Mutating a minibinder against a Double Cache domain-containing protein

The starting design is a 63-residue minibinder that rests two helices against a Double Cache domain-containing protein from Desulfobacca acetoxidans. The target sequence may represent just one domain of that protein.

Target: MRSPSSKEYLGILVIVLMALAWGPGCQQKKPPLSAKGVAFTKEVQAVINRIGPPLAGPVSRKDAPAVRKALVKAFSVCADACAGMFYHVFILDQEGILTAFYPPAEVEALQFSNYAAVKKAFAEKKPNQSILYLPDGTPTYIIYVPLIDNKRVAGILALGFEGNQVREKRGVGEQEFLSLEFQAPVLKTPKSG

Starting design: RRRRRERLEALEIIVLRYLIAFAAAARNSGGGNSRELRRAARLLRRLYRAYRRLVERVAREEQ

Computed backbone of the complex, before any changes:
Amino acid sequence: MRSPSSKEYLGILVIVLMALAWGPGCQQKKPPLSAKGVAFTKEVQAVINRIGPPLAGPVSRKDAPAVRKALVKAFSVCADACAGMFYHVFILDQEGILTAFYPPAEVEALQFSNYAAVKKAFAEKKPNQSILYLPDGTPTYIIYVPLIDNKRVAGILALGFEGNQVREKRGVGEQEFLSLEFQAPVLKTPKSG
Amino acid sequence: RRRRRERLEALEIIVLRYLIAFAAAARNSGGGNSRELRRAARLLRRLYRAYRRLVERVAREEQ
Repeated sequence: MRSPSSKEYLGILVIVLMALAWGPGCQQKKPPLSAKGVAFTKEVQAVINRIGPPLAGPVSRKDAPAVRKALVKAFSVCADACAGMFYHVFILDQEGILTAFYPPAEVEALQFSNYAAVKKAFAEKKPNQSILYLPDGTPTYIIYVPLIDNKRVAGILALGFEGNQVREKRGVGEQEFLSLEFQAPVLKTPKSG
Repeated sequence: RRRRRERLEALEIIVLRYLIAFAAAARNSGGGNSRELRRAARLLRRLYRAYRRLVERVAREEQ
């Protein structure tokens, strides 16, 4: 039971457990990513910061034509980075209603308010990721980016990648992708200075 | 109540998978109107209608 030095032994045990937790796969701040993971994060974050801010206002106003126009413009500006990288992009408004989809598809006012990834993006006000397998087994890597307008989440910008291409061409596998950290774009483009 | 919201989430995910698959197929076909695209469009519309019916049932039950 309580041997001599049980308080000291408990302290040592806690230190050992904390040291074990700091090893690979342990609980802590996100561990260092691979060089390719860092590069991919940086590239995608730059795109988020470029295309997100112009979308926040139109999404907040529920101006679907303006959202679609801004999305098309964003793709024309970042051609290879957007058109060659992203498998799909979609925009949800504050109620989780689909307002725009790229590549263009006939969609109606679909609602994704029960989708856990969407709820999490609204609640946490920061991007989160998931992997969604298509019916043919193709993995898609998806980043749900909250669009902030006047310090509130006006909607979600969802950025989707063909996961096999990200693995093959960018060296980022599924587990590393889920560990990446992105930031929501802020109003007035803090990186546009 | 909770079970129905879980079903709604599951159906939302299914519809999204097929929407993404349809959009990818349309992109890869270069805007053609292939038989495969028409089949995918019909399936997506069927899934969309099933989704709407479930949403309407859940909405009535929560009022």

The first helix makes most of the contact. In its middle, the binder's L16, L19, I20 and A23 lie against a largely hydrophobic strand surface that includes the target's Y87, F90, F101, L132 and L134. Nearer its beginning, the binder's E9 and E12 form hydrogen bonds around the target's N114. From the second helix, the binder's Y48 and Y51 reach the target loop that carries L110. All structures here are computed, as is every verdict on binding drawn from them, and nothing has been measured.

1. What does A24R do to the starting design? The binder's A24, in the first helix, touches only the target's Y87. The variant is a better predicted binder. The arginine keeps that contact, extends along the target's L134, forms a salt bridge with its D136 and hydrogen-bonds to its T138. The gain probably comes from a long side chain that covers hydrophobic surface with its stem and carries a positive charge to partners beyond alanine's reach. A24R is carried forward.

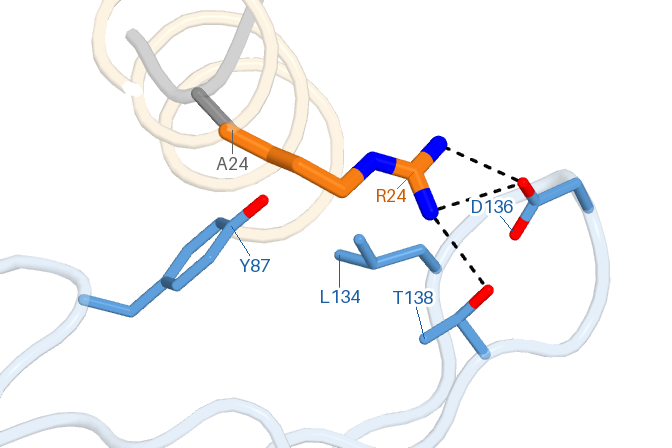
A24R beside the target's Y87, L134, D136 and T138, with the old side chain gray, the new one orange and target residues blue, as in the other close-ups. Only one of the repeated predictions is pictured each time, with dashes for its possible hydrogen bonds; the text counts only contacts that most of the models share.

2. What happens when R17I+Y48Q is added? In the first helix, the binder's R17 lies against the target's L132 and hydrogen-bonds to the backbone of its Y133. In the second, Y48 touches the target's L110. Together the mutations give a better predicted binder. I17 trades the hydrogen bond for wider nonpolar contact with the target's L132, L134 and P135. Q48 meets the target's V107 and L110 and hydrogen-bonds to the backbone of its E106 and E108, while the binder's R52 gains a salt bridge with that same E108. Isoleucine plausibly suits the hydrophobic patch and glutamine the exposed loop backbone, but the credit cannot be divided. With both kept, this becomes the best design so far.

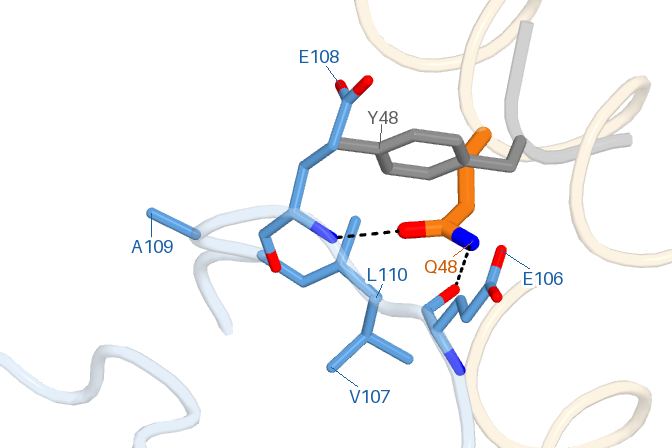
Y48Q and the target loop from E106 to L110.

3. How does the first helix take A26P? The binder's A26 sits late in that helix, against the target's P103. The result is a far poorer predicted binder. The proline makes no lasting contact with the target, and the neighboring R27 loses both its hold on the target's Y87 and its hydrogen bond to the backbone of the target's G84. Proline lacks the amide hydrogen that a helix needs, so it probably distorts this stretch. The alanine stays.

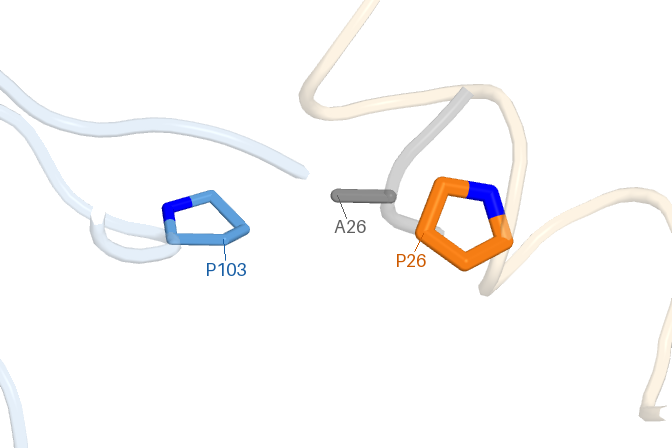
A26P next to the target's P103.

4. What comes of A21V+L44F, which enlarges a side chain on each helix? The binder's A21 only grazes the target's L134, and its L44 is just within reach of the target's A105 and V107. This pair makes a poorer predicted binder. V21 does settle against the target's L134 and P135, and F44 against its V107, but the binder's L8 and E9 lose contacts with the target's N114, Y115 and A116. The added bulk may shift how the helices sit, although neither mutation can be blamed individually. Both are dropped.

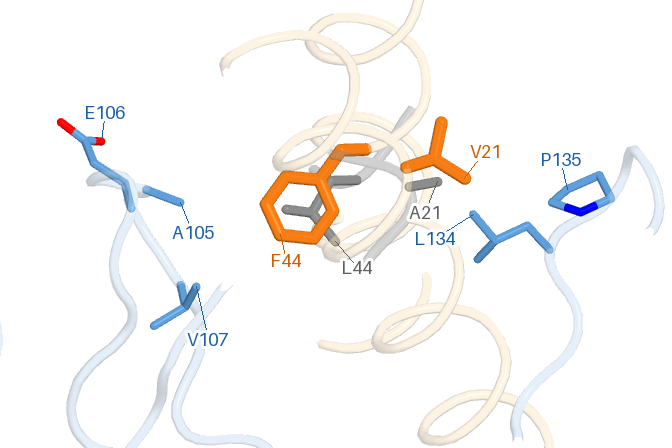
A21V+L44F with the target's A105, E106, V107, L134 and P135.

5. What is the effect of E9I, early in the first helix? The binder's E9 lies along the target's N114 and Y115 and hydrogen-bonds to the backbone of its A116. With isoleucine there, the design is a poorer predicted binder. I9 hardly reaches the target's N114 and Y115, and the binder's E12 loses its contact with the target's F112 and its bond to the N114 backbone. A branched hydrocarbon side chain cannot form hydrogen bonds, which probably makes it a bad match for this polar edge. E9 is retained.

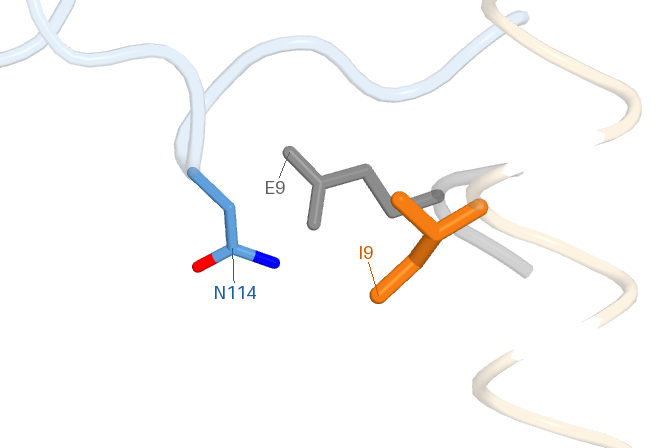
E9I near the target's N114, with the old binder laid onto the new pose.

6. What follows from reversing a charge with E12K? The binder's E12 touches the target's Q111, F112 and N114, with hydrogen bonds to the N114 side chain and the backbone of N114 and Y115. The variant is about as good a predicted binder as the best design so far. K12 still meets the target's Q111 and F112 and bonds to N114, but its backbone partner is now Q111. Because these target residues are uncharged, a long polar side chain of either sign can apparently find a place. The mutation is not kept.

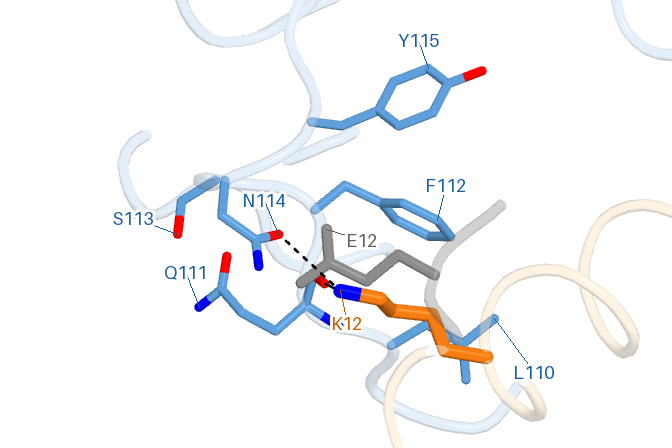
E12K beside the target's residues L110 to Y115.

7. How does E9T+V15R fare? Both positions are in the first helix, where E9 contacts the target's N114, Y115 and A116, and V15 rests against its L110. The variant is a far poorer predicted binder. It has no reliably modelled placement on the target, so its contacts cannot be read. Threonine may be too short for the polar edge, and arginine may force bulk and charge into a hydrophobic spot, but either or both could be responsible. Neither is carried forward.

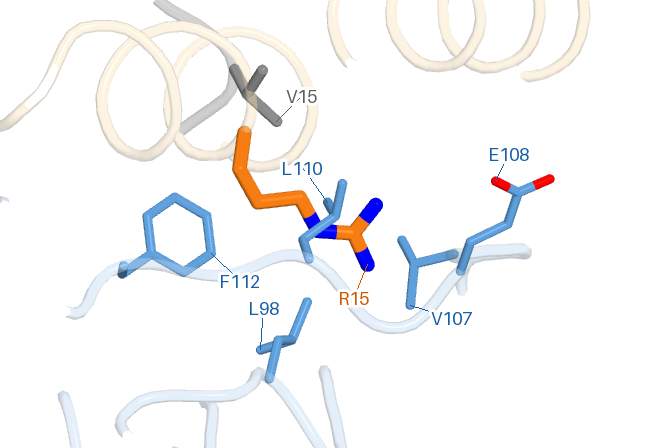
V15R near the target's L98, V107, E108, L110 and F112, with the variant laid onto the earlier design's pose.

8. Does N28R make a difference? The binder's N28, at the far end of the first helix, has no persistent contact with the target. The design comes out neither a better nor a poorer predicted binder. The arginine finds no partner either, which probably explains the result. The binder's R27 loses its bond to the target's G84 backbone at no evident cost. N28 remains.

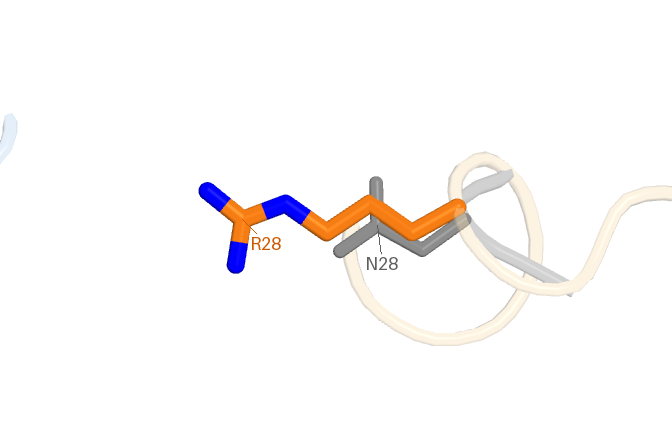
N28R, with no target residue close enough to be drawn.

9. What about swapping a ring for an acid with Y18E? The binder's Y18, in the first helix, leans against the target's P135. This leaves a comparable predicted binder. E18 only brushes that proline, and the binder's I17 loses touch with it too, which suggests that covering the target's P135 contributes little. The tyrosine is left in place.

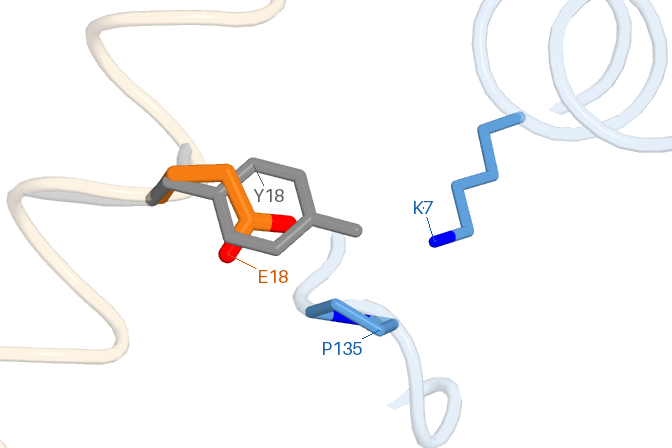
Y18E with the target's K7 and P135.

10. What does I20L do in the middle of the interface? The binder's I20 sits against the target's Y87, H88, L134 and T140. As a predicted binder, the variant is roughly level with the best design so far. L20 keeps the target's H88, L134 and T140 and exchanges Y87 for L132, while small contacts shift elsewhere along the helix. The site seems to accept either shape of a medium-sized hydrophobic side chain. The design keeps I20.

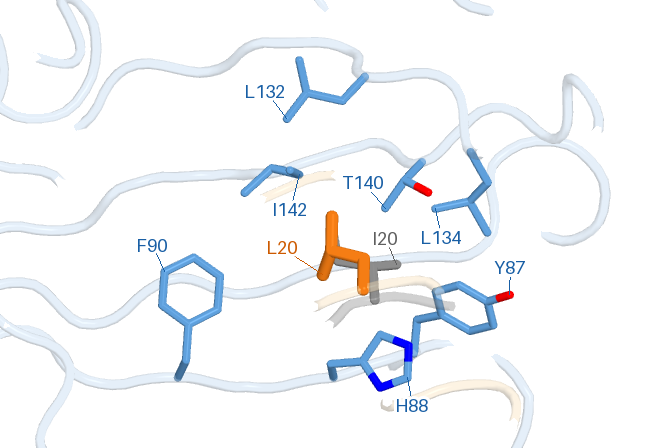
I20L among the target's Y87, H88, F90, L132, L134, T140 and I142.

11. What if E12Q removes a charge? The binder's E12, as before, contacts the target loop from Q111 to Y115 and hydrogen-bonds around N114. The outcome is an essentially equivalent predicted binder. Q12 lies against the target's Q111 and F112 and bonds to the Q111 backbone, and the binder's E9 picks up a hydrogen bond to the target's N114. Since glutamate, lysine and glutamine all perform alike, length and polarity probably matter more here than charge. E12 stays.

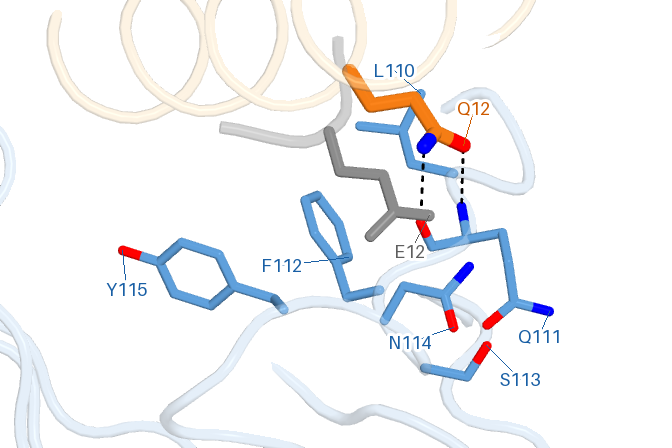
E12Q alongside the target loop from L110 to Y115.

12. How does the second helix respond to Y51N? The binder's Y51 covers the target's L110 and hydrogen-bonds to the backbone of its Q111. A poorer predicted binder results. N51 scarcely reaches the target's L110, and the binder's Q48 loses its bonds to the backbone of the target's E106 and E108. The large ring probably spans a gap that asparagine cannot, steadying the loop against the second helix. Y51 is retained.

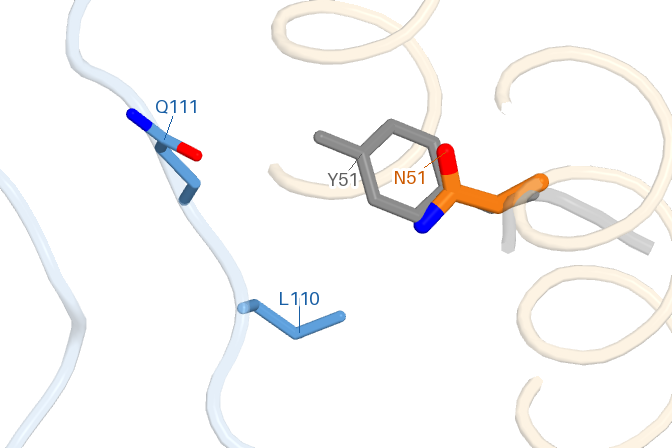
Y51N with the target's L110 and Q111.

13. What happens when Q48F puts a ring at position 48? The binder's Q48 touches the target's V107 and L110 and hydrogen-bonds to the backbone of its E106 and E108. The mutation yields a poorer predicted binder. F48 preserves the nonpolar contacts but cannot make the hydrogen bonds, and the binder's A26 and R27 also lose contacts across the site. This suggests that the loop backbone is better served by a polar partner. It also hints that Y48Q contributes to the gain in variant 2, without showing what R17I adds. The glutamine stays.

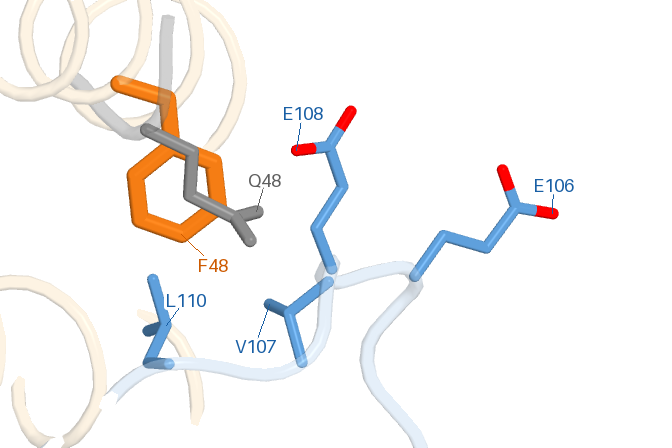
Q48F facing the target's E106, V107, E108 and L110.

14. Where does L8K+Y18F lead? In the first helix, L8 touches the target's N114 and Y18 its P135. The pair gives much the same predicted binder. K8 makes only glancing contact with the target's Q111, while F18 rests against P135 as the tyrosine does. The binder's E9 and E12 rearrange, forming hydrogen bonds to the target's N114 and Q111 respectively. Both mutated positions seem peripheral, though opposing effects could cancel. Neither mutation is adopted.

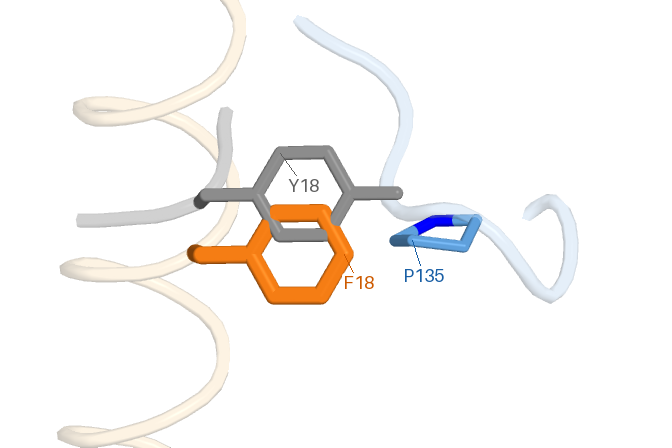
Y18F beside the target's P135.

15. What does the extra bulk of A23V do? The binder's A23, in the first helix, sits against the target's F101 and P103. The variant is no better or poorer a predicted binder to any clear degree. V23 touches the same residues, while elsewhere some contacts form and others lapse, including the bond from the binder's Q48 to the target's E106. There appears to be room for valine but little to gain from it. A23 remains.

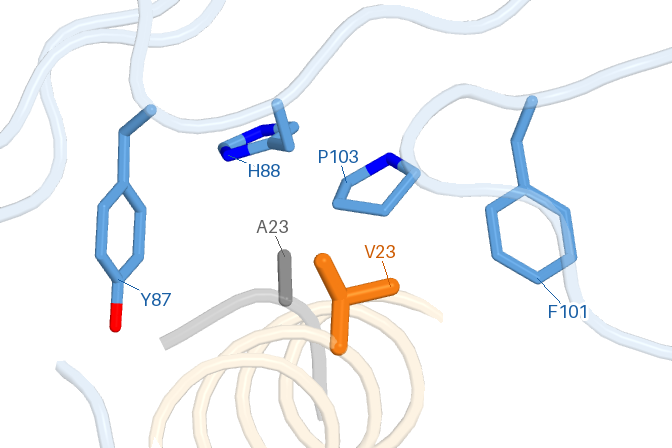
A23V with the target's Y87, H88, F101 and P103.

16. What does A41R do in the second helix? The binder's A41 makes no regular contact with the target. The variant is a better predicted binder, although R41 makes none either. The differences lie in the first helix: E9 now hydrogen-bonds to the target's N114, E12 touches the target's L110 and bonds to its Q111 backbone, and L8 and E9 give up other contacts. Similar shifts bring no gain in variant 14, so the contacts do not explain this result. An effect on the binder's own fold or overall charge is possible. A41R is kept.

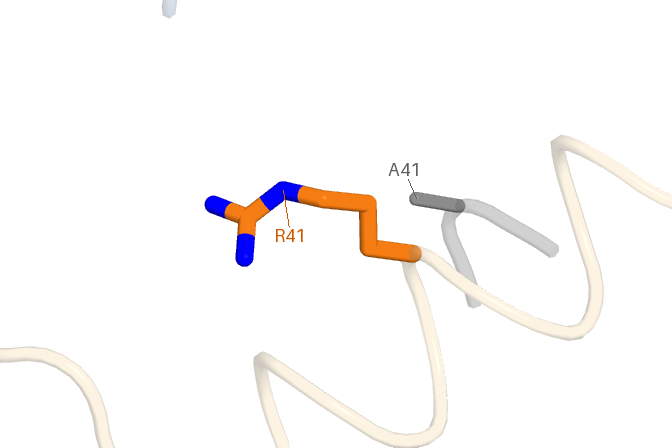
A41R, which has no target residue near enough to be shown.

The best design overall carries R17I+A24R+A41R+Y48Q. It is a far better predicted binder than the starting design, and its interface is modelled with confidence.

Final design: RRRRRERLEALEIIVLIYLIAFARAARNSGGGNSRELRRARRLLRRLQRAYRRLVERVAREEQ

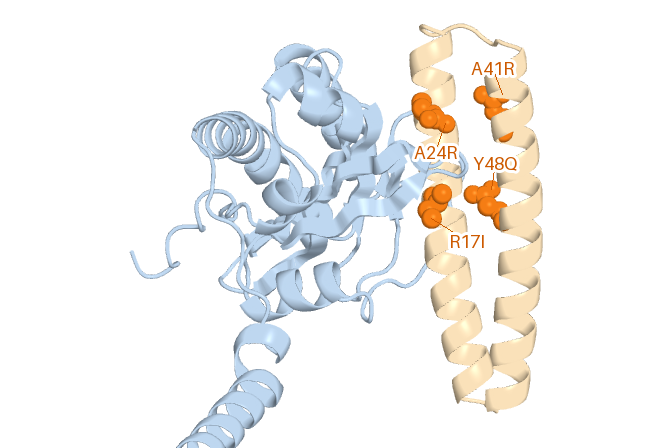
The whole final complex, with the target pale blue, the binder pale orange and the side chains that differ from the start as orange spheres.

What does this target want from a binder? The predictions favor an unbroken helix that lays hydrophobic side chains across the target's strands and adjoining loops. The binder's I13, V15, L16, I17, L19 and I20 form that face, meeting target residues such as F90, F101, L110, F112, L132 and L134, although I13, L16 and L19 are never mutated here. Binder position 20 accepts isoleucine or leucine, and position 23 alanine or valine. At position 24, arginine is favored, reaching past the target's Y87 and L134 to D136 and T138.

Along the target's loops, the predictions favor side chains that can hydrogen-bond. Glutamine does better than phenylalanine at binder position 48, facing the backbone of the target's E106 and E108, with the binder's R52 pairing with E108 nearby. Tyrosine does better than asparagine at position 51, over the target's L110. Near the target's Q111 and N114, glutamate is preferred to isoleucine at binder position 9, while position 12 takes long polar side chains regardless of charge. Arginine at position 41 is favored for reasons that remain unclear, and positions 18 and 28 appear permissive.

The predictions argue most strongly against proline at binder position 26 and the combination E9T+V15R. They also disfavor A21V+L44F, a reminder that more hydrophobic contact need not make a better predicted binder.